Reading a nanobody's interface with a thioredoxin family protein

The starting design is a nanobody that sits against helices and loops of its target, a thioredoxin family protein from Bacillaceae, using both its framework and its three binding loops (CDRs). All structures and binding effects here are computed rather than measured, and they may be mistaken.

Target sequence: MRKLSLDHIEETVQKQTYAALYLFTPLCGTCLVAGKMVDVTEKLFPQVAFIKADLNYIPAIADRYAVESVPCMLLFHTGRLVNKIYAFQSVPYLHEELNHLIRADSI

Starting design: QWQLVESGGGLVQAGGSLRLSCTASGFTLSTWDVGWYRQTAGNEREWVAFITDKGGADYADSVKGRFTISRDNAKNTVYLQMNSLKPEDTAVYYCAAISSSTGRSSWGQGTPVTVSS

Numbering is sequential along each chain and follows no antibody scheme. The binder's Asp33, Tyr37, Trp47, Phe50 and Asp58 gather around target Asn56 and Tyr57, while its Tyr37, Ile98 and Trp107 rest against target Pro59. Binder Glu44 hydrogen-bonds to the backbone of target Leu6 and Asp7, and the CDR3 backbone bonds to target Thr25 and Val70.

1. Problem: Binder Thr102, in CDR3, shares a backbone hydrogen bond with target Val70. Does T102A give the target a stronger partner than the starting design? Solution: No, a far weaker one is predicted, and Thr102 stays. The candidate cannot be placed reliably on the target. Alanine could make the same backbone bond, so the threonine side chain may help shape the loop.

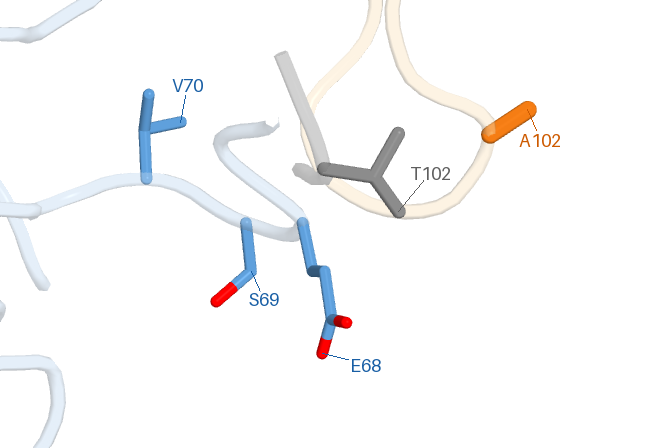
T102A is laid onto the earlier pose near target Glu68, Ser69 and Val70, with the old side chain gray, the new one orange and target residues blue. Here and below, any dashes link polar atoms that lie close in one sampled model; the description keeps to bonds found in a majority of the models.

2. Problem: Binder Lys54, in CDR2, lies against Leu27 in a target loop. What does K54D do to affinity? Solution: It raises predicted affinity, and this candidate becomes the best design so far. Aspartate touches the same leucine, so the contacts do not explain the gain, though a shorter or negatively charged side chain may suit the spot.

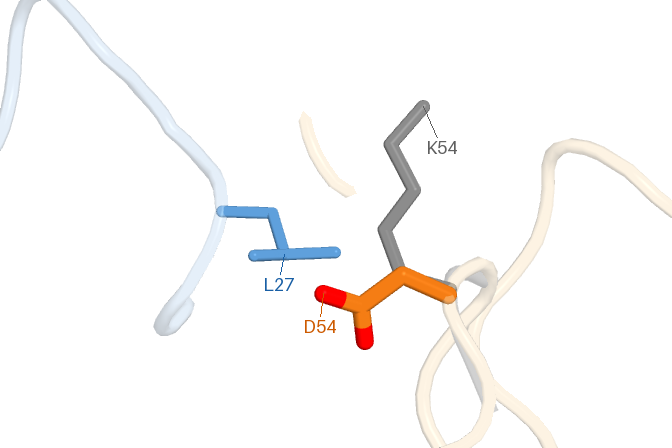
K54D is shown beside target Leu27.

3. Problem: Binder Asp54 now holds that contact with target Leu27. After D54F, how well does the nanobody bind? Solution: Far less well, by prediction, so Asp54 is kept. No dependable binding arrangement emerges. Phenylalanine seems a natural partner for leucine, but this position may prefer a polar side chain to a bulky ring.

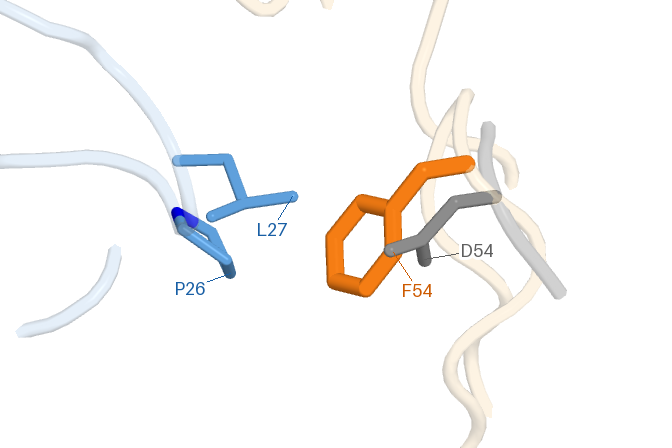
D54F is shown with target Pro26 and Leu27.

4. Problem: Binder Phe50, in CDR2, presses against the target's helical Asn56 and Tyr57. Can you tell whether F50W makes a stronger partner than the best design so far? Solution: It makes a much weaker one in the prediction and is dropped. The binder's placement becomes uncertain, perhaps because tryptophan's double ring needs more room than the site offers.

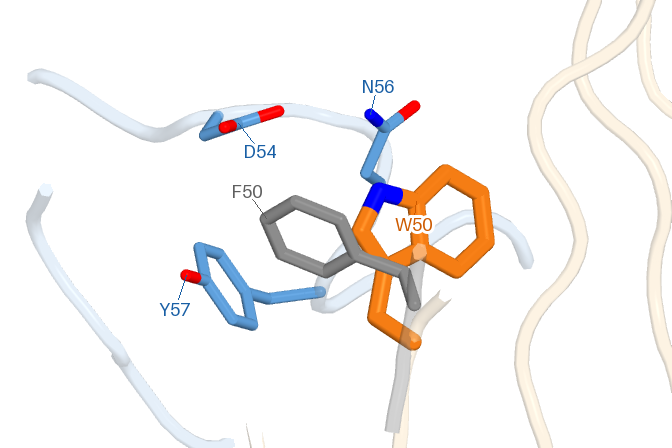
F50W is shown with target Asp54, Asn56 and Tyr57.

5. Problem: Binder Phe50 meets target Asn56 and Tyr57, while Ser105 in CDR3 only grazes target Pro59 and Asp63. What does F50L/S105L do to affinity? Solution: Predicted affinity rises greatly, and both edits are carried forward. The binder shifts, with its Leu50 keeping the old contacts and its Leu105 forming a backbone hydrogen bond with target Glu68. Binder Tyr37 takes over from Asp33 in resting against target Asn56, and binder Ser100 loses its bond to target Thr25. Binder Glu44 gains contact with target Ala60 and trades one nearby like charge on the target, Asp7, for another, Glu10. The leucines may allow a better seating, but neither can be credited alone.

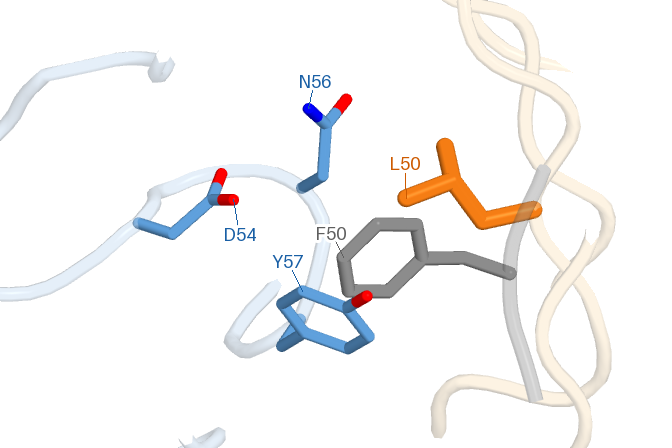
F50L is shown with target Asp54, Asn56 and Tyr57.

6. Problem: Binder Leu50 sits against target Asn56 and Tyr57. After L50K, how well does this candidate bind? Solution: It is expected to bind far less well, and Leu50 remains. The modelling finds no convincing fit. A likely reason is the cost of taking a charged group out of water and into a sheltered contact.

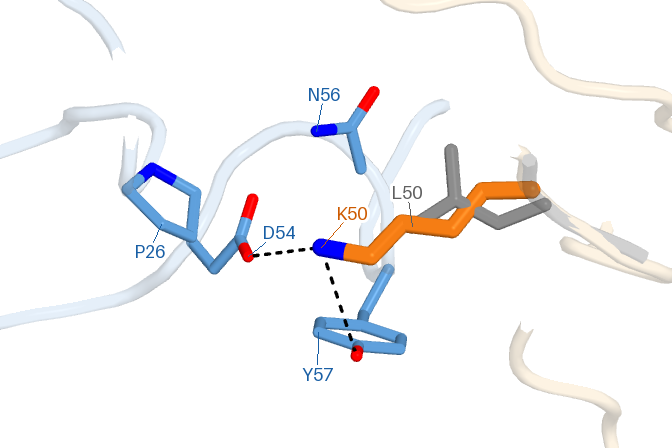
L50K is shown with target Pro26, Asp54, Asn56 and Tyr57.

7. Problem: Binder Leu50 touches target Asn56 and Tyr57, and binder Leu105 pairs its backbone with target Glu68. Does L50D/L105D give the target a stronger partner? Solution: No, the computed binding is far weaker, and both leucines stay. The candidate has no reliable position on the target. Burying carboxylates is probably costly, although either edit or both could be responsible.

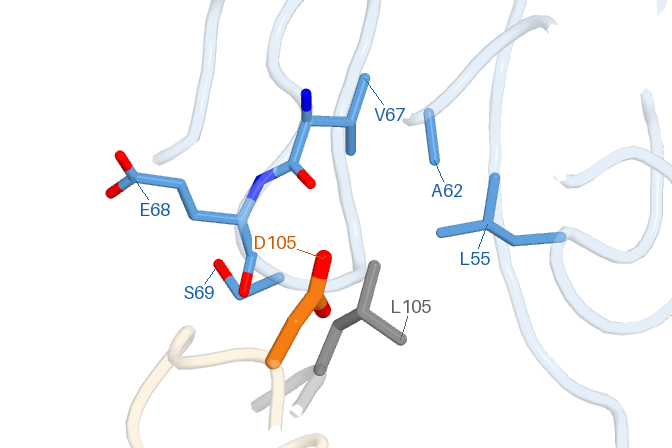
L105D is laid onto the earlier pose near target Leu55, Ala62, Val67, Glu68 and Ser69.

8. Problem: Binder Leu105 bonds to target Glu68 through the backbone. What does L105R do to affinity? Solution: It sharply lowers predicted affinity and is set aside. No trustworthy complex results. Arginine might seem to complement the glutamate, but its long, charged side chain may instead face nonpolar neighbours such as target Leu55 and Ala62.

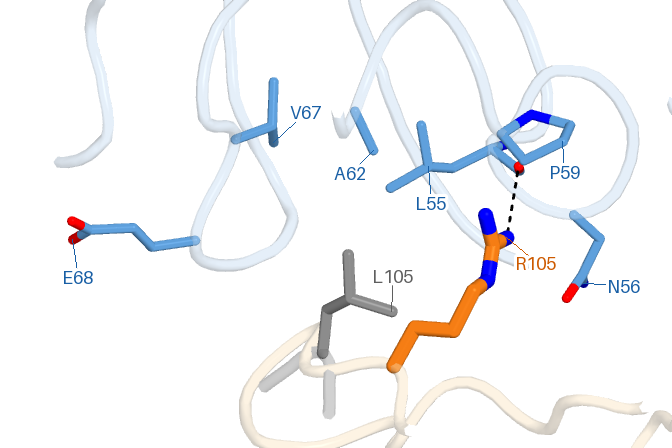
L105R is shown with target Leu55, Asn56, Pro59, Ala62, Val67 and Glu68.

9. Problem: Binder Asp58, in CDR2, both touches and hydrogen-bonds to target Tyr57. After D58L, how well does the nanobody bind? Solution: The prediction is much poorer binding, so Asp58 is retained. Where the candidate sits is unclear. Leucine is similar in shape to aspartate but has no side-chain oxygen to accept a hydrogen bond, which suggests that this bond matters.

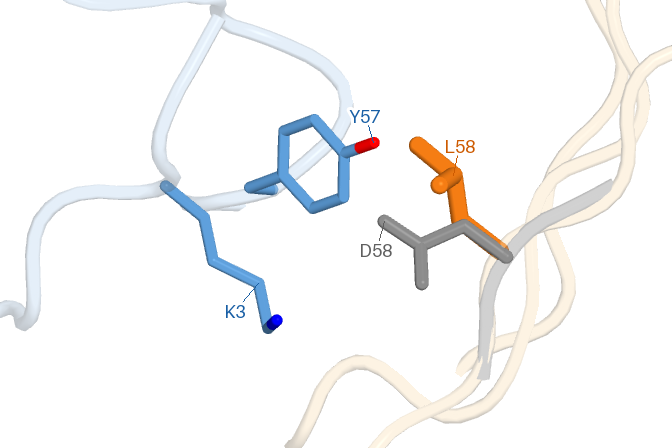
D58L is laid onto the earlier pose near target Lys3 and Tyr57.

10. Problem: Binder Thr52, in CDR2, brushes target Leu27, and Gly103, in CDR3, now makes the backbone bond with target Val70. Would T52V/G103A make a stronger partner? Solution: No, a far weaker one is predicted, and neither edit is kept. Binder Val52 has no lasting target contact, and Ala103 only skims target Glu68, Ser69 and Val70, without the bond. The binder also loses its Asp33 bond to target Asn56 and its Asp54 contact with target Leu27, while gaining a salt bridge from Asp58 to target Lys3 and a hydrogen bond from Trp107 to target Asp63. Glycine may let the loop approach closely, but the paired edits leave the cause open.

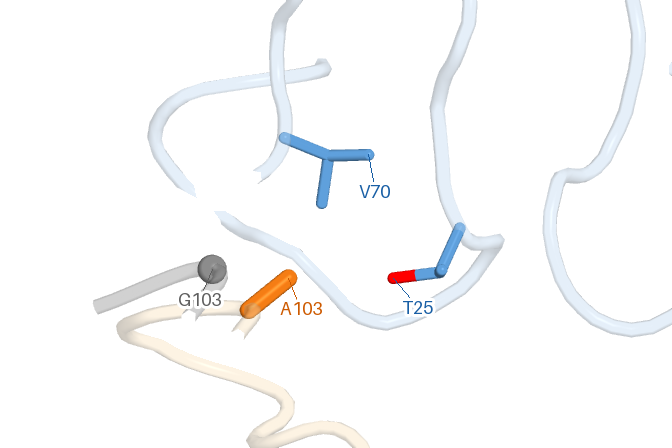
G103A is shown with target Thr25 and Val70.

11. Problem: Binder Leu105 holds its backbone bond with target Glu68. What does L105Y do to affinity? Solution: Modelled affinity falls steeply, so Leu105 stays. Tyrosine keeps the bond and reaches target Ala62, and binder Asp58 forms a salt bridge with target Lys3. However, Asp58 no longer lies snugly against target Tyr57, and binder Asp54 and Ser100 both leave target Leu27. Making room for the ring may disturb the fit elsewhere.

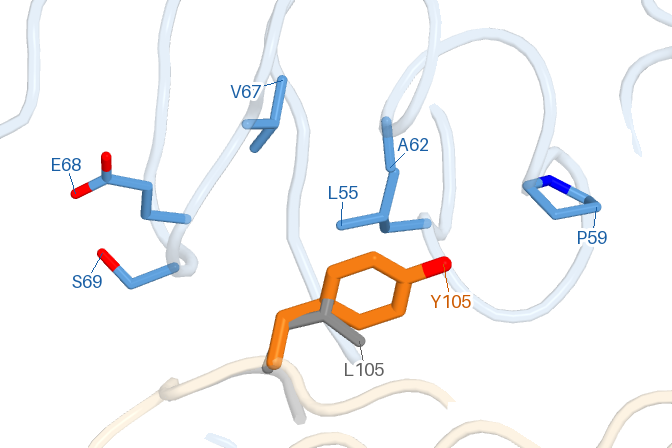
L105Y is shown with target Leu55, Pro59, Ala62, Val67, Glu68 and Ser69.

12. Problem: Binder Leu50 contacts target Asn56 and Tyr57, and Ser100, in CDR3, leans on target Leu27. After L50F/S100G, how well does this candidate bind? Solution: Far less well, as computed, and the best design so far stands. Binder Phe50 touches target Asn56 but misses Tyr57, while binder Gly100 makes a backbone bond with target Gly29. Binder Asp58 gains the salt bridge to target Lys3, but binder Asp54 and Ile98 lose target Leu27 and Asn56, respectively. The lost packing may outweigh the new polar links, with each edit's share unknown.

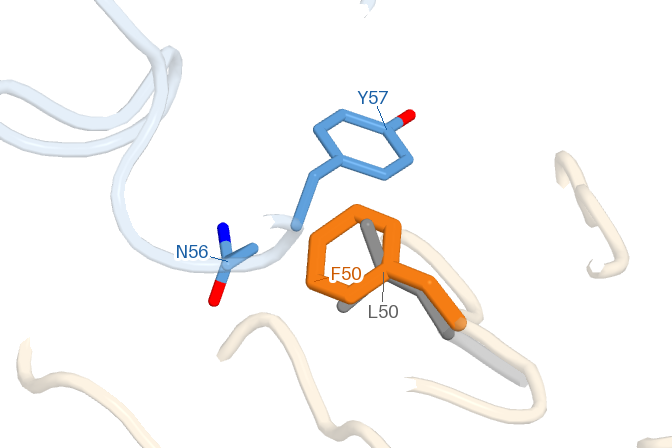
L50F is shown with target Asn56 and Tyr57.

13. Problem: Binder Ile98, in CDR3, now nestles among target Thr25, Leu55 and Asn56. Does I98M give the target a stronger partner? Solution: No, it is predicted to give a much weaker one, and Ile98 remains. Methionine keeps those neighbours, and binder Leu105 gains packing against target Leu55 and Glu68. Yet binder Asp54 and Asp58 lose their packing against target Leu27 and Tyr57, respectively. Compact, branched isoleucine may seat the binder better than a longer side chain.

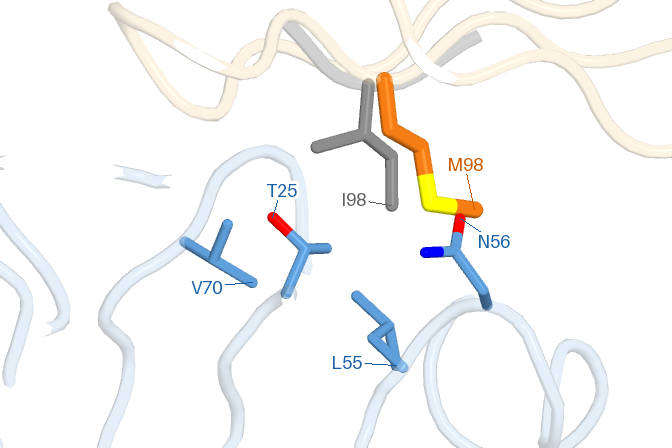
I98M is shown with target Thr25, Leu55, Asn56 and Val70.

14. Problem: Binder Ser101, in CDR3, has no consistent contact with the target. What does S101E do to affinity? Solution: It raises predicted affinity, giving a new best design so far. Glutamate makes no lasting contact either, and binder Asp58 loses its packing against target Tyr57 while keeping the hydrogen bond. The contacts do not account for the gain, which might reflect loop shape or longer-range charge effects.

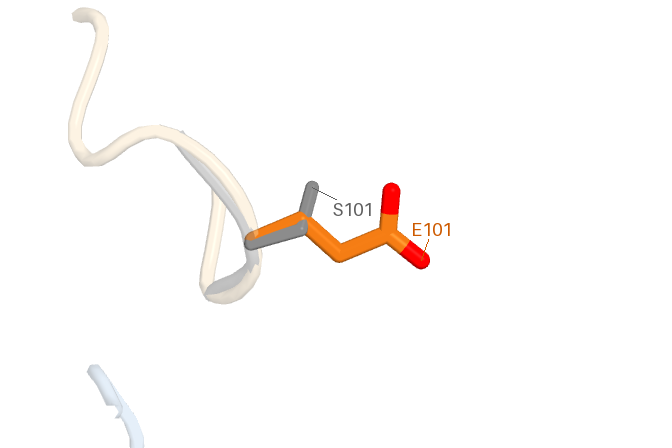
S101E is shown with no target residue close enough to be drawn.

15. Problem: Binder Leu105 is linked backbone to backbone with target Glu68. After L105V, how well does the nanobody bind? Solution: Less well, according to the prediction, so leucine is kept. Valine preserves the bond and lies against target Glu68 and Ser69. The setback is milder than with arginine or tyrosine, suggesting that an aliphatic side chain suits this position and that leucine has the better shape.

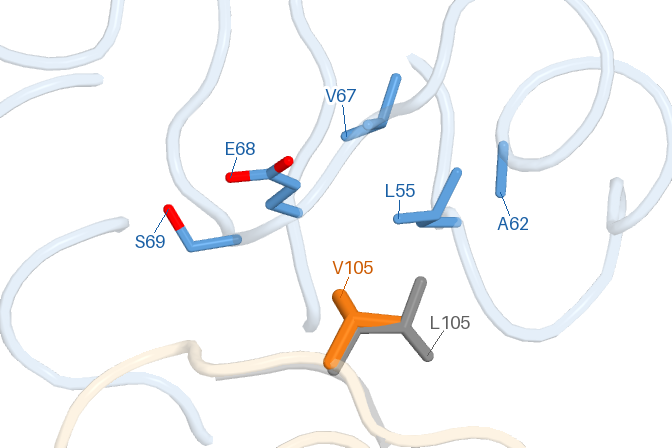
L105V is shown with target Leu55, Ala62, Val67, Glu68 and Ser69.

16. Problem: Binder Ile98 fills the space beside target Thr25, Leu55 and Asn56. Would I98F make a stronger partner than the best design so far? Solution: No, the expected binding is far weaker, and the edit is dropped. Phenylalanine keeps those contacts and adds target Val70, but binder Asp33 loses its bond to target Asn56 and binder Asp54 leaves target Leu27. As with methionine, a longer side chain may push other parts of the binder out of place.

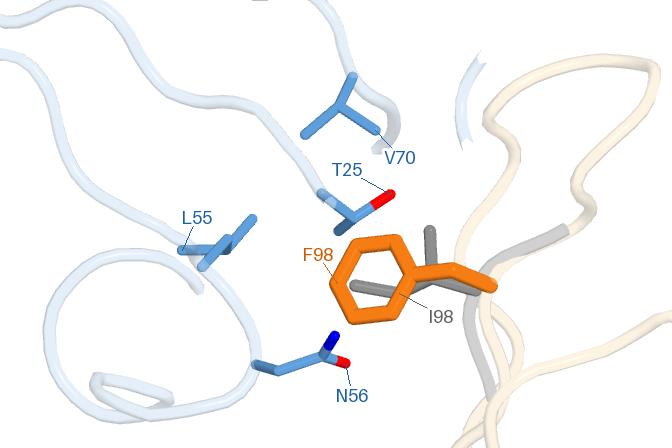
I98F is shown with target Thr25, Leu55, Asn56 and Val70.

The best design overall carries F50L/K54D/S101E/S105L. It is predicted to bind far better than the starting design, and its interface is modelled with confidence.

Final design: QWQLVESGGGLVQAGGSLRLSCTASGFTLSTWDVGWYRQTAGNEREWVALITDDGGADYADSVKGRFTISRDNAKNTVYLQMNSLKPEDTAVYYCAAISSETGRLSWGQGTPVTVSS

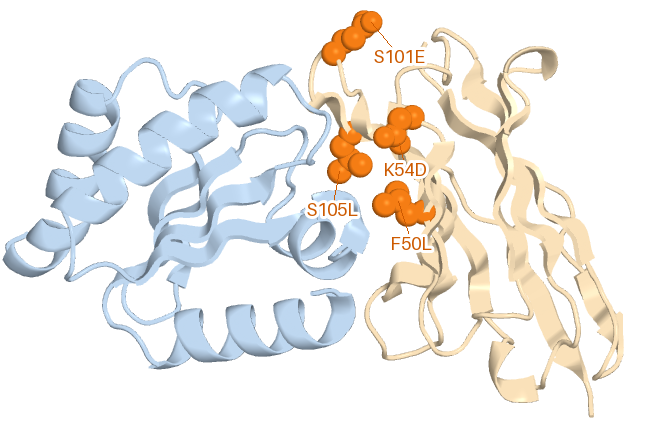
The whole final complex is shown with the target pale blue, the binder pale orange and the side chains that differ from the start as orange spheres.

The predictions favor a binder that encloses target Asn56, Tyr57 and Pro59 with moderately sized nonpolar side chains at Leu50 and Ile98 and hydrogen-bond acceptors at Asp33 and Asp58. The binder's framework adds the aromatic Tyr37, Trp47 and Trp107, and its Glu44 and Arg45 form salt bridges with target Arg64 and Asp63, respectively. Asp33 and these framework residues are never varied, so their value is inferred from contacts alone.

Around that centre, the predictions favor backbone bonds from binder Gly103 and Leu105 to target Val70 and Glu68, with threonine kept at binder position 102. They also favor keeping the binder's small, polar Asp53, Asp54 and Ser100 against target Leu27, and glutamate at binder position 101 despite its lack of a steady partner. The changes to avoid in the binder are charge or a large ring at 50 or 105, phenylalanine at 54, a longer side chain at 98, and loss of the acceptor at 58. A new contact is a poor guide by itself, since several candidates gain one, lose others and are predicted to bind much less well.